The starting design is a nanobody (VHH) of 116 residues that sits against a mostly helical face of its target, a YCII-related domain-containing protein from Bacteroidota. All the structures here are computer models, and the binding outcomes are predicted from them, not measured.

Target sequence: MKEQYLLIARDGKDAGAEERRLNVRPRHLDKIRELKRSGEFLFGGAILDESGIMRGSMILYEVSDRARLDEILKDEPYISGGVWKDIEIVPFRLAKTDF

Starting binder: QVQLQESGGGLVQAGGSLRLSCVASGRTYGLPLFVWFRQAPGKERKFVAAINPGGTKYAESVKGRFTISRDNAKNTVHLQMNSLKPEDTAVYYCHSEDDETFEDYWGKGTQVTVSS

Here is the predicted structure of the unmutated complex.
């Protein structure tokens, strides 16, 4: 049985936040591709401000349980690199439109 | 599928200028973000400059000296580097992303060497 979790994260509001995200981003994408291959990343993207600048992230995970998600987050470059400053995680159920 | 090729590197004296180019080829439609990174020997890769439809961003160490620009008709991104310093010596890499697949693309890099 798999569980879905929606992560909504916001970057720091300091002047260095965008540069920090851009510097770390290739490592984040490496981890996302790893999770995509394991089936644990369903989709996600950057949350933009009104000017189109990345200020956060949204990710839908599908994992065995919350403990597995916690393991994934310990290895998340946006966390270890200080990009995400505010993180919300909620249980989720993606609506399916095909069979 | 997407290939990035940098050019314009070389040896230059401090205070001089260089213009780097990054030509994107292959399936390049809709690549919104291009980023220049640089890596000095024995150091981690560092962000230099980025361009997307919303504008440009620069690392503090290059602000006012470097300018990133984009020619969509030629699928080319440029980095104009003025007032070069020895600490700008590095291999400069062009980077872009495919938003639909989370694939990213790197050029092979171009060496910039600034002598004192």
């Amino acid at each position: 049985m798999k569980e879905q979790y929606l992560l909504i994260a916001r970057d720091g509001k300091d002047a260095g936040a965008e540069e920090r995200r851009l510097n770390v981003r290739p490592r984040h994408l490496d981890k996302i591709r790893e999770l995509k291959r394991s089936g644990e990343f369903l989709f996600g993207g950057a949350i933009l401000d009104e000017s189109g600048i990345m200020r956060g992230s949204m990710i839908l995970y599908e994992v065995s349980d919350r403990a597995r998600l916690d393991e994934i987050l310990k290895d998340e470059p946006y966390i270890s690199g200080g990009v995400w400053k505010d993180i919300e995680i909620v249980p989720f159920r993606l609506a399916k439109t095909d069979f | 599928q997407v290939q990035l090729q940098e050019s314009g590197g070389g040896l230059v004296q401090a205070g001089g200028s260089l213009r780097l180019s990054c030509v994107a080829s292959g399936r390049t439609y809709g690549l919104p973000l291009f980023v220049w990174f640089r890596q000095a020997p024995g150091k981690e890769r560092k962000f230099v400059a980025a361009i997307n439809p919303g504008g440009t961003k620069y690392a503090e160490s290059v602000k006012g000296r470097f300018t990133i620009s984009r020619d969509n008709a030629k699928n080319t991104v440029h980095l104009q580097m003025n007032s070069l310093k020895p600490e700008d010596t590095a291999v400069y890499y062009c980077h872009s992303e495919d938003d639909e697949t989370f694939e990213d693309y790197w050029g092979k890099g171009t060496q910039v060497t600034v002598s004192s």

Numbering runs sequentially along each chain, without an antibody scheme. In the binder's framework, Phe37, Arg45 and Trp106 gather around target Pro26, while Phe47 lies against target Glu19, Leu22 and Asn23. Lys57, in the binder's CDR2 loop, meets target Glu18 and Leu22.

In the CDR3 loop, His95 rests on target Pro26, Glu97 forms a salt bridge with target Arg25, and Phe102 touches target Phe41. Binder Asp104 pairs with target Arg33 and lies near target Asp30. Each mutant is compared with the parent sequence, meaning the best design so far.

## H95M+F102Q

Is H95M+F102Q worth synthesizing if the goal is tighter binding?

Prediction: No, it probably binds far worse. These CDR3 mutations replace the rings touching target Pro26 and Phe41 with flexible side chains. The mutant cannot be placed reliably on the target, so there are no new contacts to read, and neither mutation can be blamed alone.

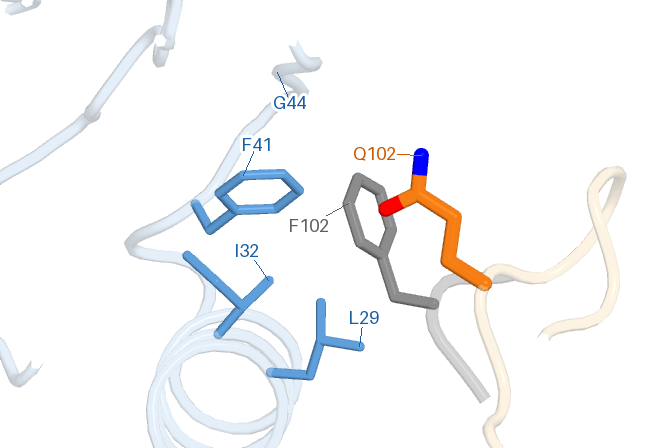
F102Q near target Leu29, Ile32, Phe41 and Gly44, with the old side chain gray, the new one orange and target residues blue. In every panel, a dashed line is a polar contact in that particular model; the text counts only contacts that most of the models share.

## T101Y

Will T101Y let the binder engage the target more strongly?

Prediction: No, about as strongly. Threonine and tyrosine both only graze target Lys36 from this CDR3 position, so the added ring seems to find little to hold. The parent sequence stays.

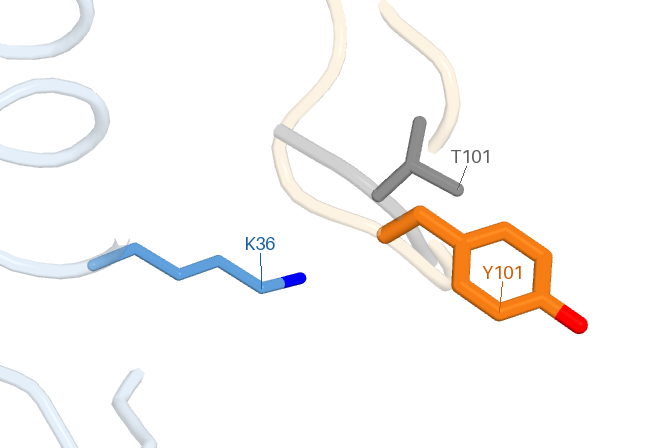
T101Y beside target Lys36.

## D104H

Does D104H give better predicted affinity than the parent sequence has?

Prediction: Yes, better affinity. Binder Asp104 bridges to target Arg33, but at the price of sitting near another negative charge, target Asp30. Histidine instead hydrogen-bonds to Asp30 and settles against target Pro26 and Leu29.

Binder Glu103 takes over the salt bridge to Arg33, although Phe102 loses its backbone hydrogen bond to that residue. Binder Arg45 is also no longer close to the like charge of target Arg27. Relieving repulsion while keeping Arg33 paired plausibly explains the gain, and D104H is carried forward.

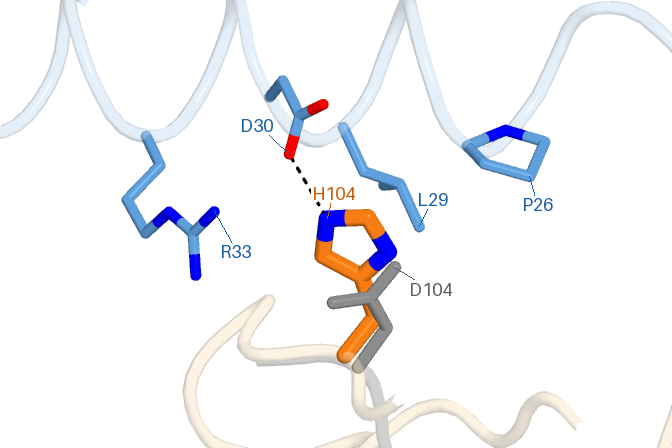
D104H among target Pro26, Leu29, Asp30 and Arg33.

## K57F+F102Y

Would K57F+F102Y count as affinity-maturing in the model?

Prediction: No, affinity stays flat. In CDR2, Phe57 still touches target Glu18 and Leu22 but lacks the salt bridge that lysine now makes to Glu18. In CDR3, Tyr102 keeps target Phe41, adds Ile32 and hydrogen-bonds to the target backbone at Gly44 and Gly45. A loss and a gain may cancel, and neither mutation is kept.

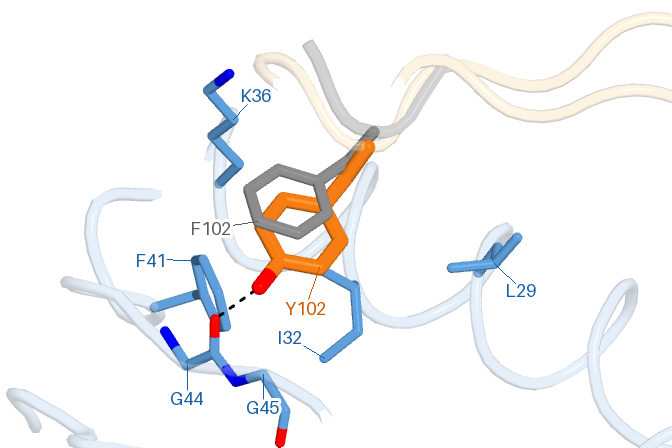
F102Y with target Leu29, Ile32, Lys36, Phe41, Gly44 and Gly45.

## H95Y

If we make H95Y, should we expect to lose affinity?

Prediction: Yes, affinity falls. Tyrosine meets target Pro26 as histidine does, so its own contacts do not explain the drop. Binder Arg45 again comes near target Arg27, which suggests that the larger ring shifts the fit unfavorably.

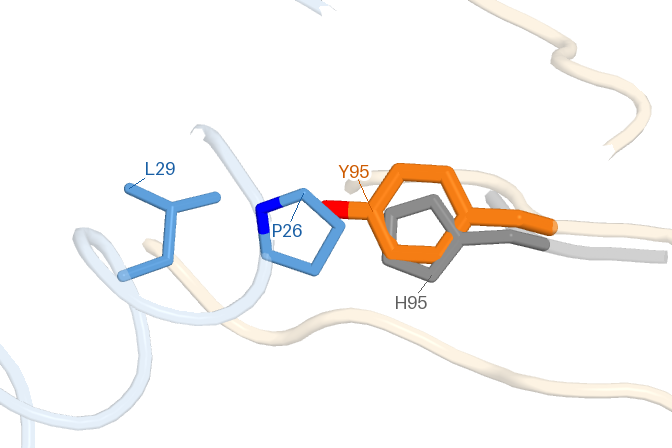
H95Y next to target Pro26 and Leu29.

## E97R

Is E97R worth making for tighter binding?

Prediction: No, it is likely to bind far more weakly. Binder Glu97 lies against target Arg25 and Leu29 and pairs with the arginine's charge. With Arg97, no dependable bound arrangement emerges. The likely cause is the loss of that salt bridge, compounded by setting one positive charge opposite another.

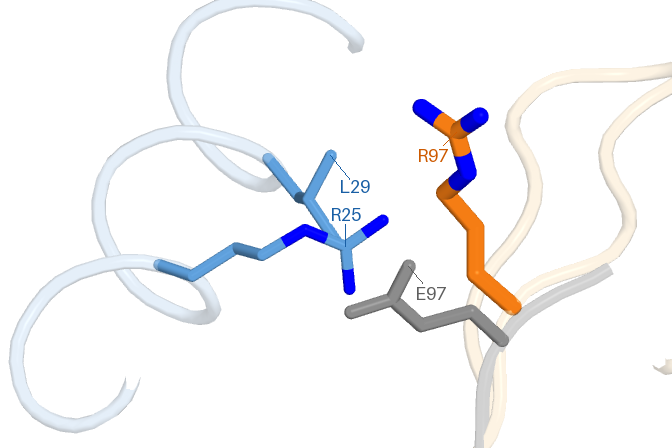
E97R with target Arg25 and Leu29.

## K57H+H104D

Will K57H+H104D strengthen the modeled hold on the target?

Prediction: No, it holds less strongly. Binder His57 trades the salt bridge to target Glu18 for a hydrogen bond and adds contact with target Ile53. Restored Asp104 reclaims target Arg33 from binder Glu103, but gives up target Pro26 and Leu29 and faces the charge of Asp30 again. Binder Phe37 also loses touch with target Asn23, and binder His95 with Pro26. Undoing D104H probably contributes, while the effect of K57H alone is unknown.

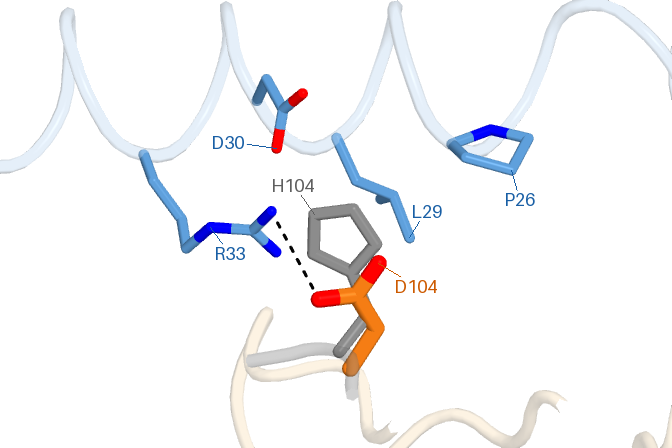
H104D among target Pro26, Leu29, Asp30 and Arg33.

## H104W

Does H104W improve on the computed affinity of the parent sequence?

Prediction: No, affinity is far poorer. Tryptophan lies against target Leu29, Ile32 and Arg33, but lacks histidine's contact with Pro26 and hydrogen bond to Asp30. A larger surface apparently cannot replace a compact ring with a well-placed polar group.

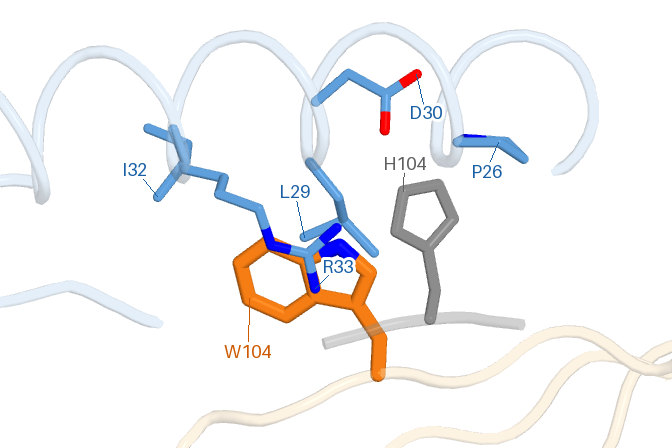
H104W with target Pro26, Leu29, Asp30, Ile32 and Arg33.

## H95I

Would H95I be expected to mature affinity?

Prediction: No, it erodes affinity severely. Binder His95 rests on target Pro26, whereas isoleucine finds no lasting contact. A new hydrogen bond from binder His104 to the Pro26 backbone does not compensate. Flat rings often sit well against proline, and given the tyrosine result, a small ring seems to suit this spot best.

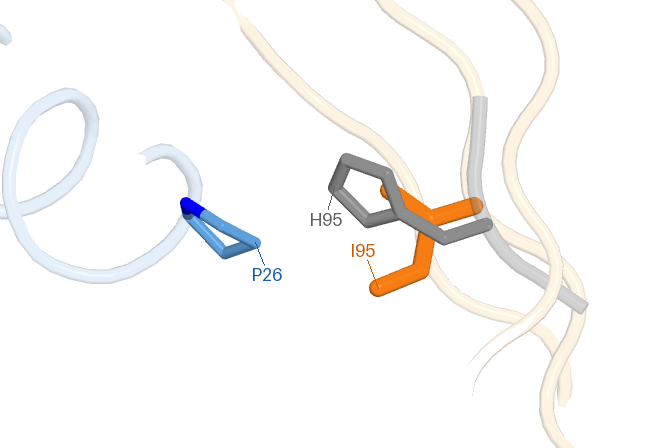
H95I beside target Pro26.

## E97L

If we make E97L, does predicted affinity suffer?

Prediction: Yes, it falls steeply. Leucine keeps contact with target Leu29 but loses Arg25 and the salt bridge. Binder His104 gains packing against target Asp30, while framework Phe37 and Phe47 lose target Asn23 and Glu19, respectively. Since neutral and positive replacements both fare badly, the negative charge of Glu97 is probably what matters.

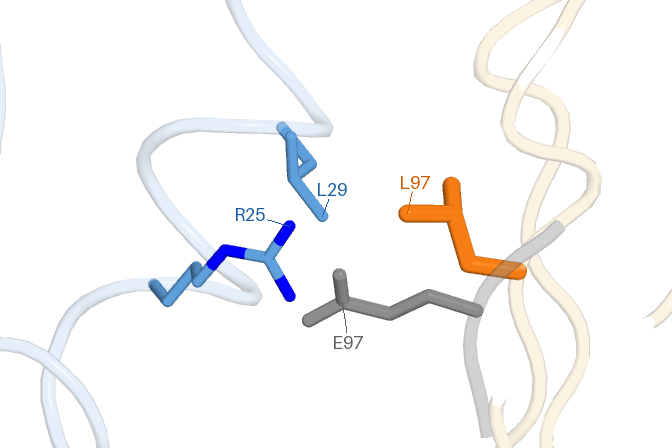
E97L with target Arg25 and Leu29.

## F102L

Does F102L merit synthesis as a candidate for tighter binding?

Prediction: Yes, it is likely worth it. Binder Phe102 leans on target Phe41, whereas leucine settles against target Leu29. Nearby, binder His104 gains a hydrogen bond to target Arg33. The smaller hydrophobic side chain may let CDR3 sit more snugly along the helix. F102L joins D104H in the parent sequence.

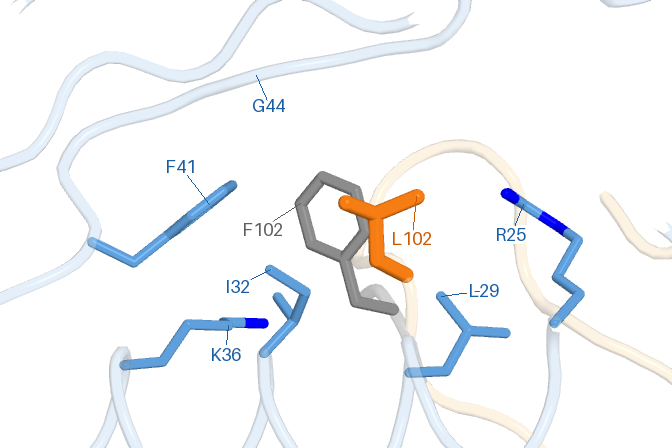
F102L with target Arg25, Leu29, Ile32, Lys36, Phe41 and Gly44.

## E103D

Will E103D make the modeled binder grip more strongly?

Prediction: No, about as strongly. The shorter acid in CDR3 forms a salt bridge with target Lys36 in place of Arg33. One charge pair appears to stand in for the other, and the parent sequence keeps Glu103.

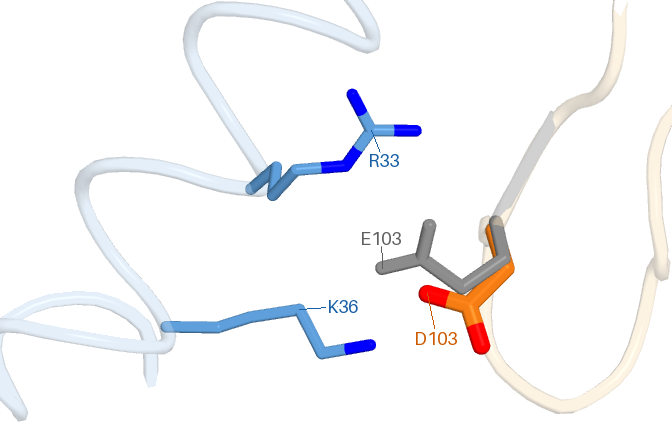
E103D near target Arg33 and Lys36.

## H104F

Does H104F give higher predicted affinity than the parent sequence?

Prediction: No, much lower affinity. Binder His104 now hydrogen-bonds to both target Asp30 and Arg33. Phenylalanine touches these residues and Leu29, but loses the hydrogen bonds and the contact with target Pro26. Binder Glu97 also loses its packing against target Arg25. As with tryptophan, being aromatic seems insufficient without histidine's size and ring nitrogens.

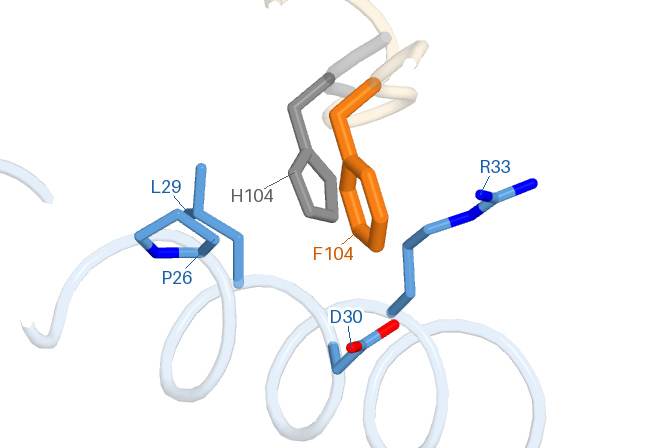
H104F among target Pro26, Leu29, Asp30 and Arg33.

## Y58R+E103I

Would the model class Y58R+E103I as affinity-maturing?

Prediction: No, it erodes affinity. In CDR2, arginine only brushes target Glu19, as tyrosine does. In CDR3, isoleucine forfeits the salt bridge to target Arg33 and finds no stable partner. Backbone hydrogen bonds from binder Thr101 to target Lys36 and from binder His104 to Arg33 also disappear. These losses point toward E103I, though the pairing leaves that uncertain.

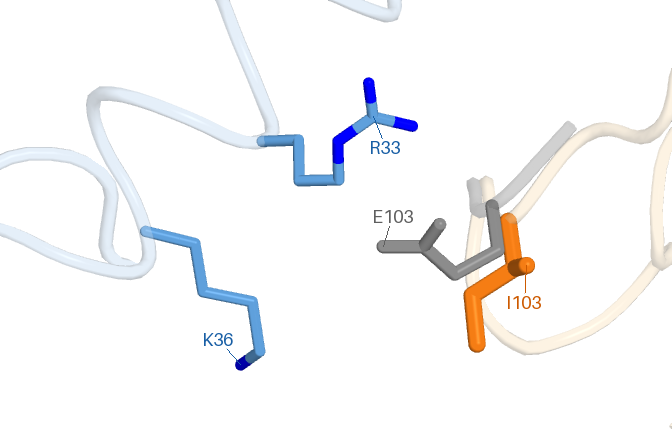
E103I near target Arg33 and Lys36.

## E103Y

If we make E103Y, do we lose computed affinity?

Prediction: Yes, a great deal. Tyrosine lies against target Arg33 but cannot pair with its charge. Binder His104 loses its hydrogen bonds to Arg33, and binder Thr101 its backbone bond to target Lys36. With aspartate tolerated here, an acid at position 103 seems to steady this whole stretch of CDR3.

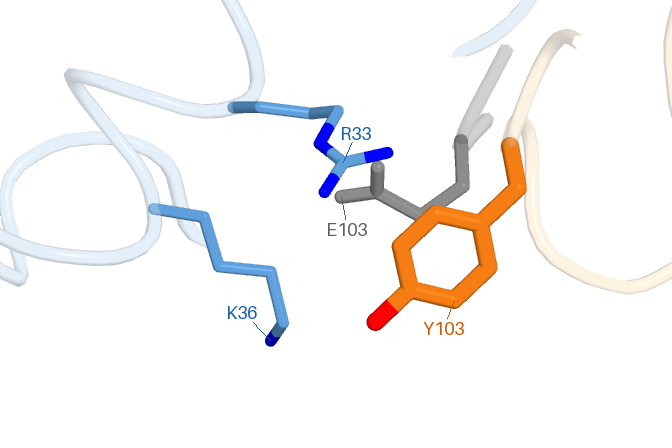
E103Y near target Arg33 and Lys36.

## G54A+Y58L

Is G54A+Y58L worth synthesizing for tighter binding?

Prediction: Yes, it probably binds better. Both mutations lie in CDR2. Ala54 lightly touches target Ser51, where glycine has no lasting contact, and Leu58 skims target Glu19 much as tyrosine does. Such faint contacts do not explain the gain, and neither mutation can take the credit alone. Both enter the parent sequence.

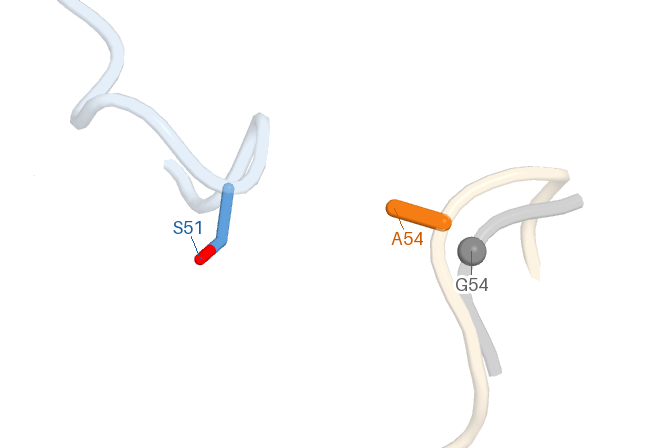
G54A beside target Ser51.

## H95Y on the updated parent sequence

Will H95Y let this version of the binder engage the target more strongly?

Prediction: No, less strongly. Tyrosine again keeps the contact with target Pro26, but other CDR3 contacts give way. Binder Thr101 loses its backbone hydrogen bond to target Lys36, Leu102 leaves target Leu29, and His104 loses a hydrogen bond to target Arg33. Extra bulk at the base of the loop may disturb residues farther along it, and His95 stays.

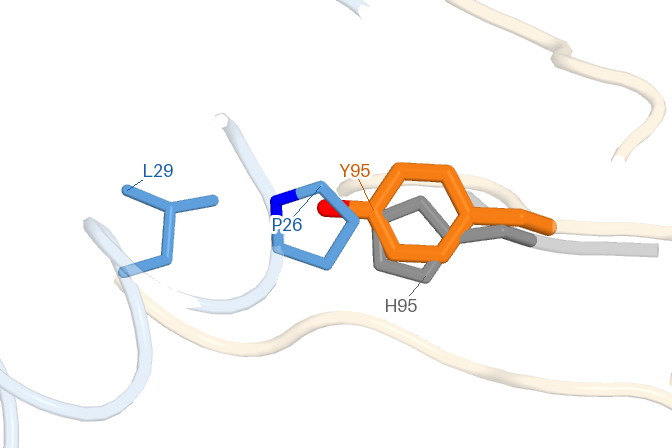
H95Y next to target Pro26 and Leu29.

## The resulting design

The best design carries G54A+Y58L+F102L+D104H. It is predicted to bind far better than the starting design, and its interface is modeled with confidence.

Final binder: QVQLQESGGGLVQAGGSLRLSCVASGRTYGLPLFVWFRQAPGKERKFVAAINPAGTKLAESVKGRFTISRDNAKNTVHLQMNSLKPEDTAVYYCHSEDDETLEHYWGKGTQVTVSS

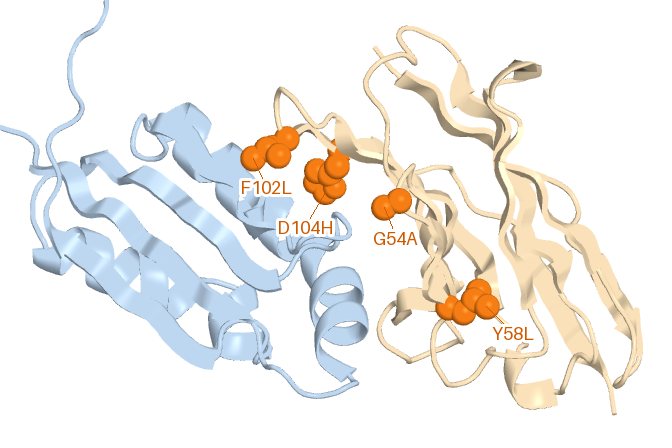
The whole final complex, with the target pale blue, the binder pale orange and side chains that differ from the start as orange spheres.

The predictions favor a binder whose CDR3 matches the charges along the target helix. That means glutamate at binder position 97 for target Arg25, an acid at 103 for target Arg33 or Lys36, and histidine at 104 to hydrogen-bond with target Asp30 and Arg33.

For packing, they favor the small ring of binder His95 against target Pro26, and leucine at 102, which in the final model touches target Leu29, Ile32 and Phe41. Framework Phe37, Phe47 and Trp106 cover the target from Glu19 to Pro26, though no mutant tests them, and binder Lys57 pairs with target Glu18. At the rim, binder Ala54 and Leu58 are favored as a pair.

The changes to avoid, on these predictions, are removing the negative charge at binder position 97 or 103, putting an acid or a large hydrophobic ring at 104, and replacing His95 with a larger ring or a branched aliphatic side chain.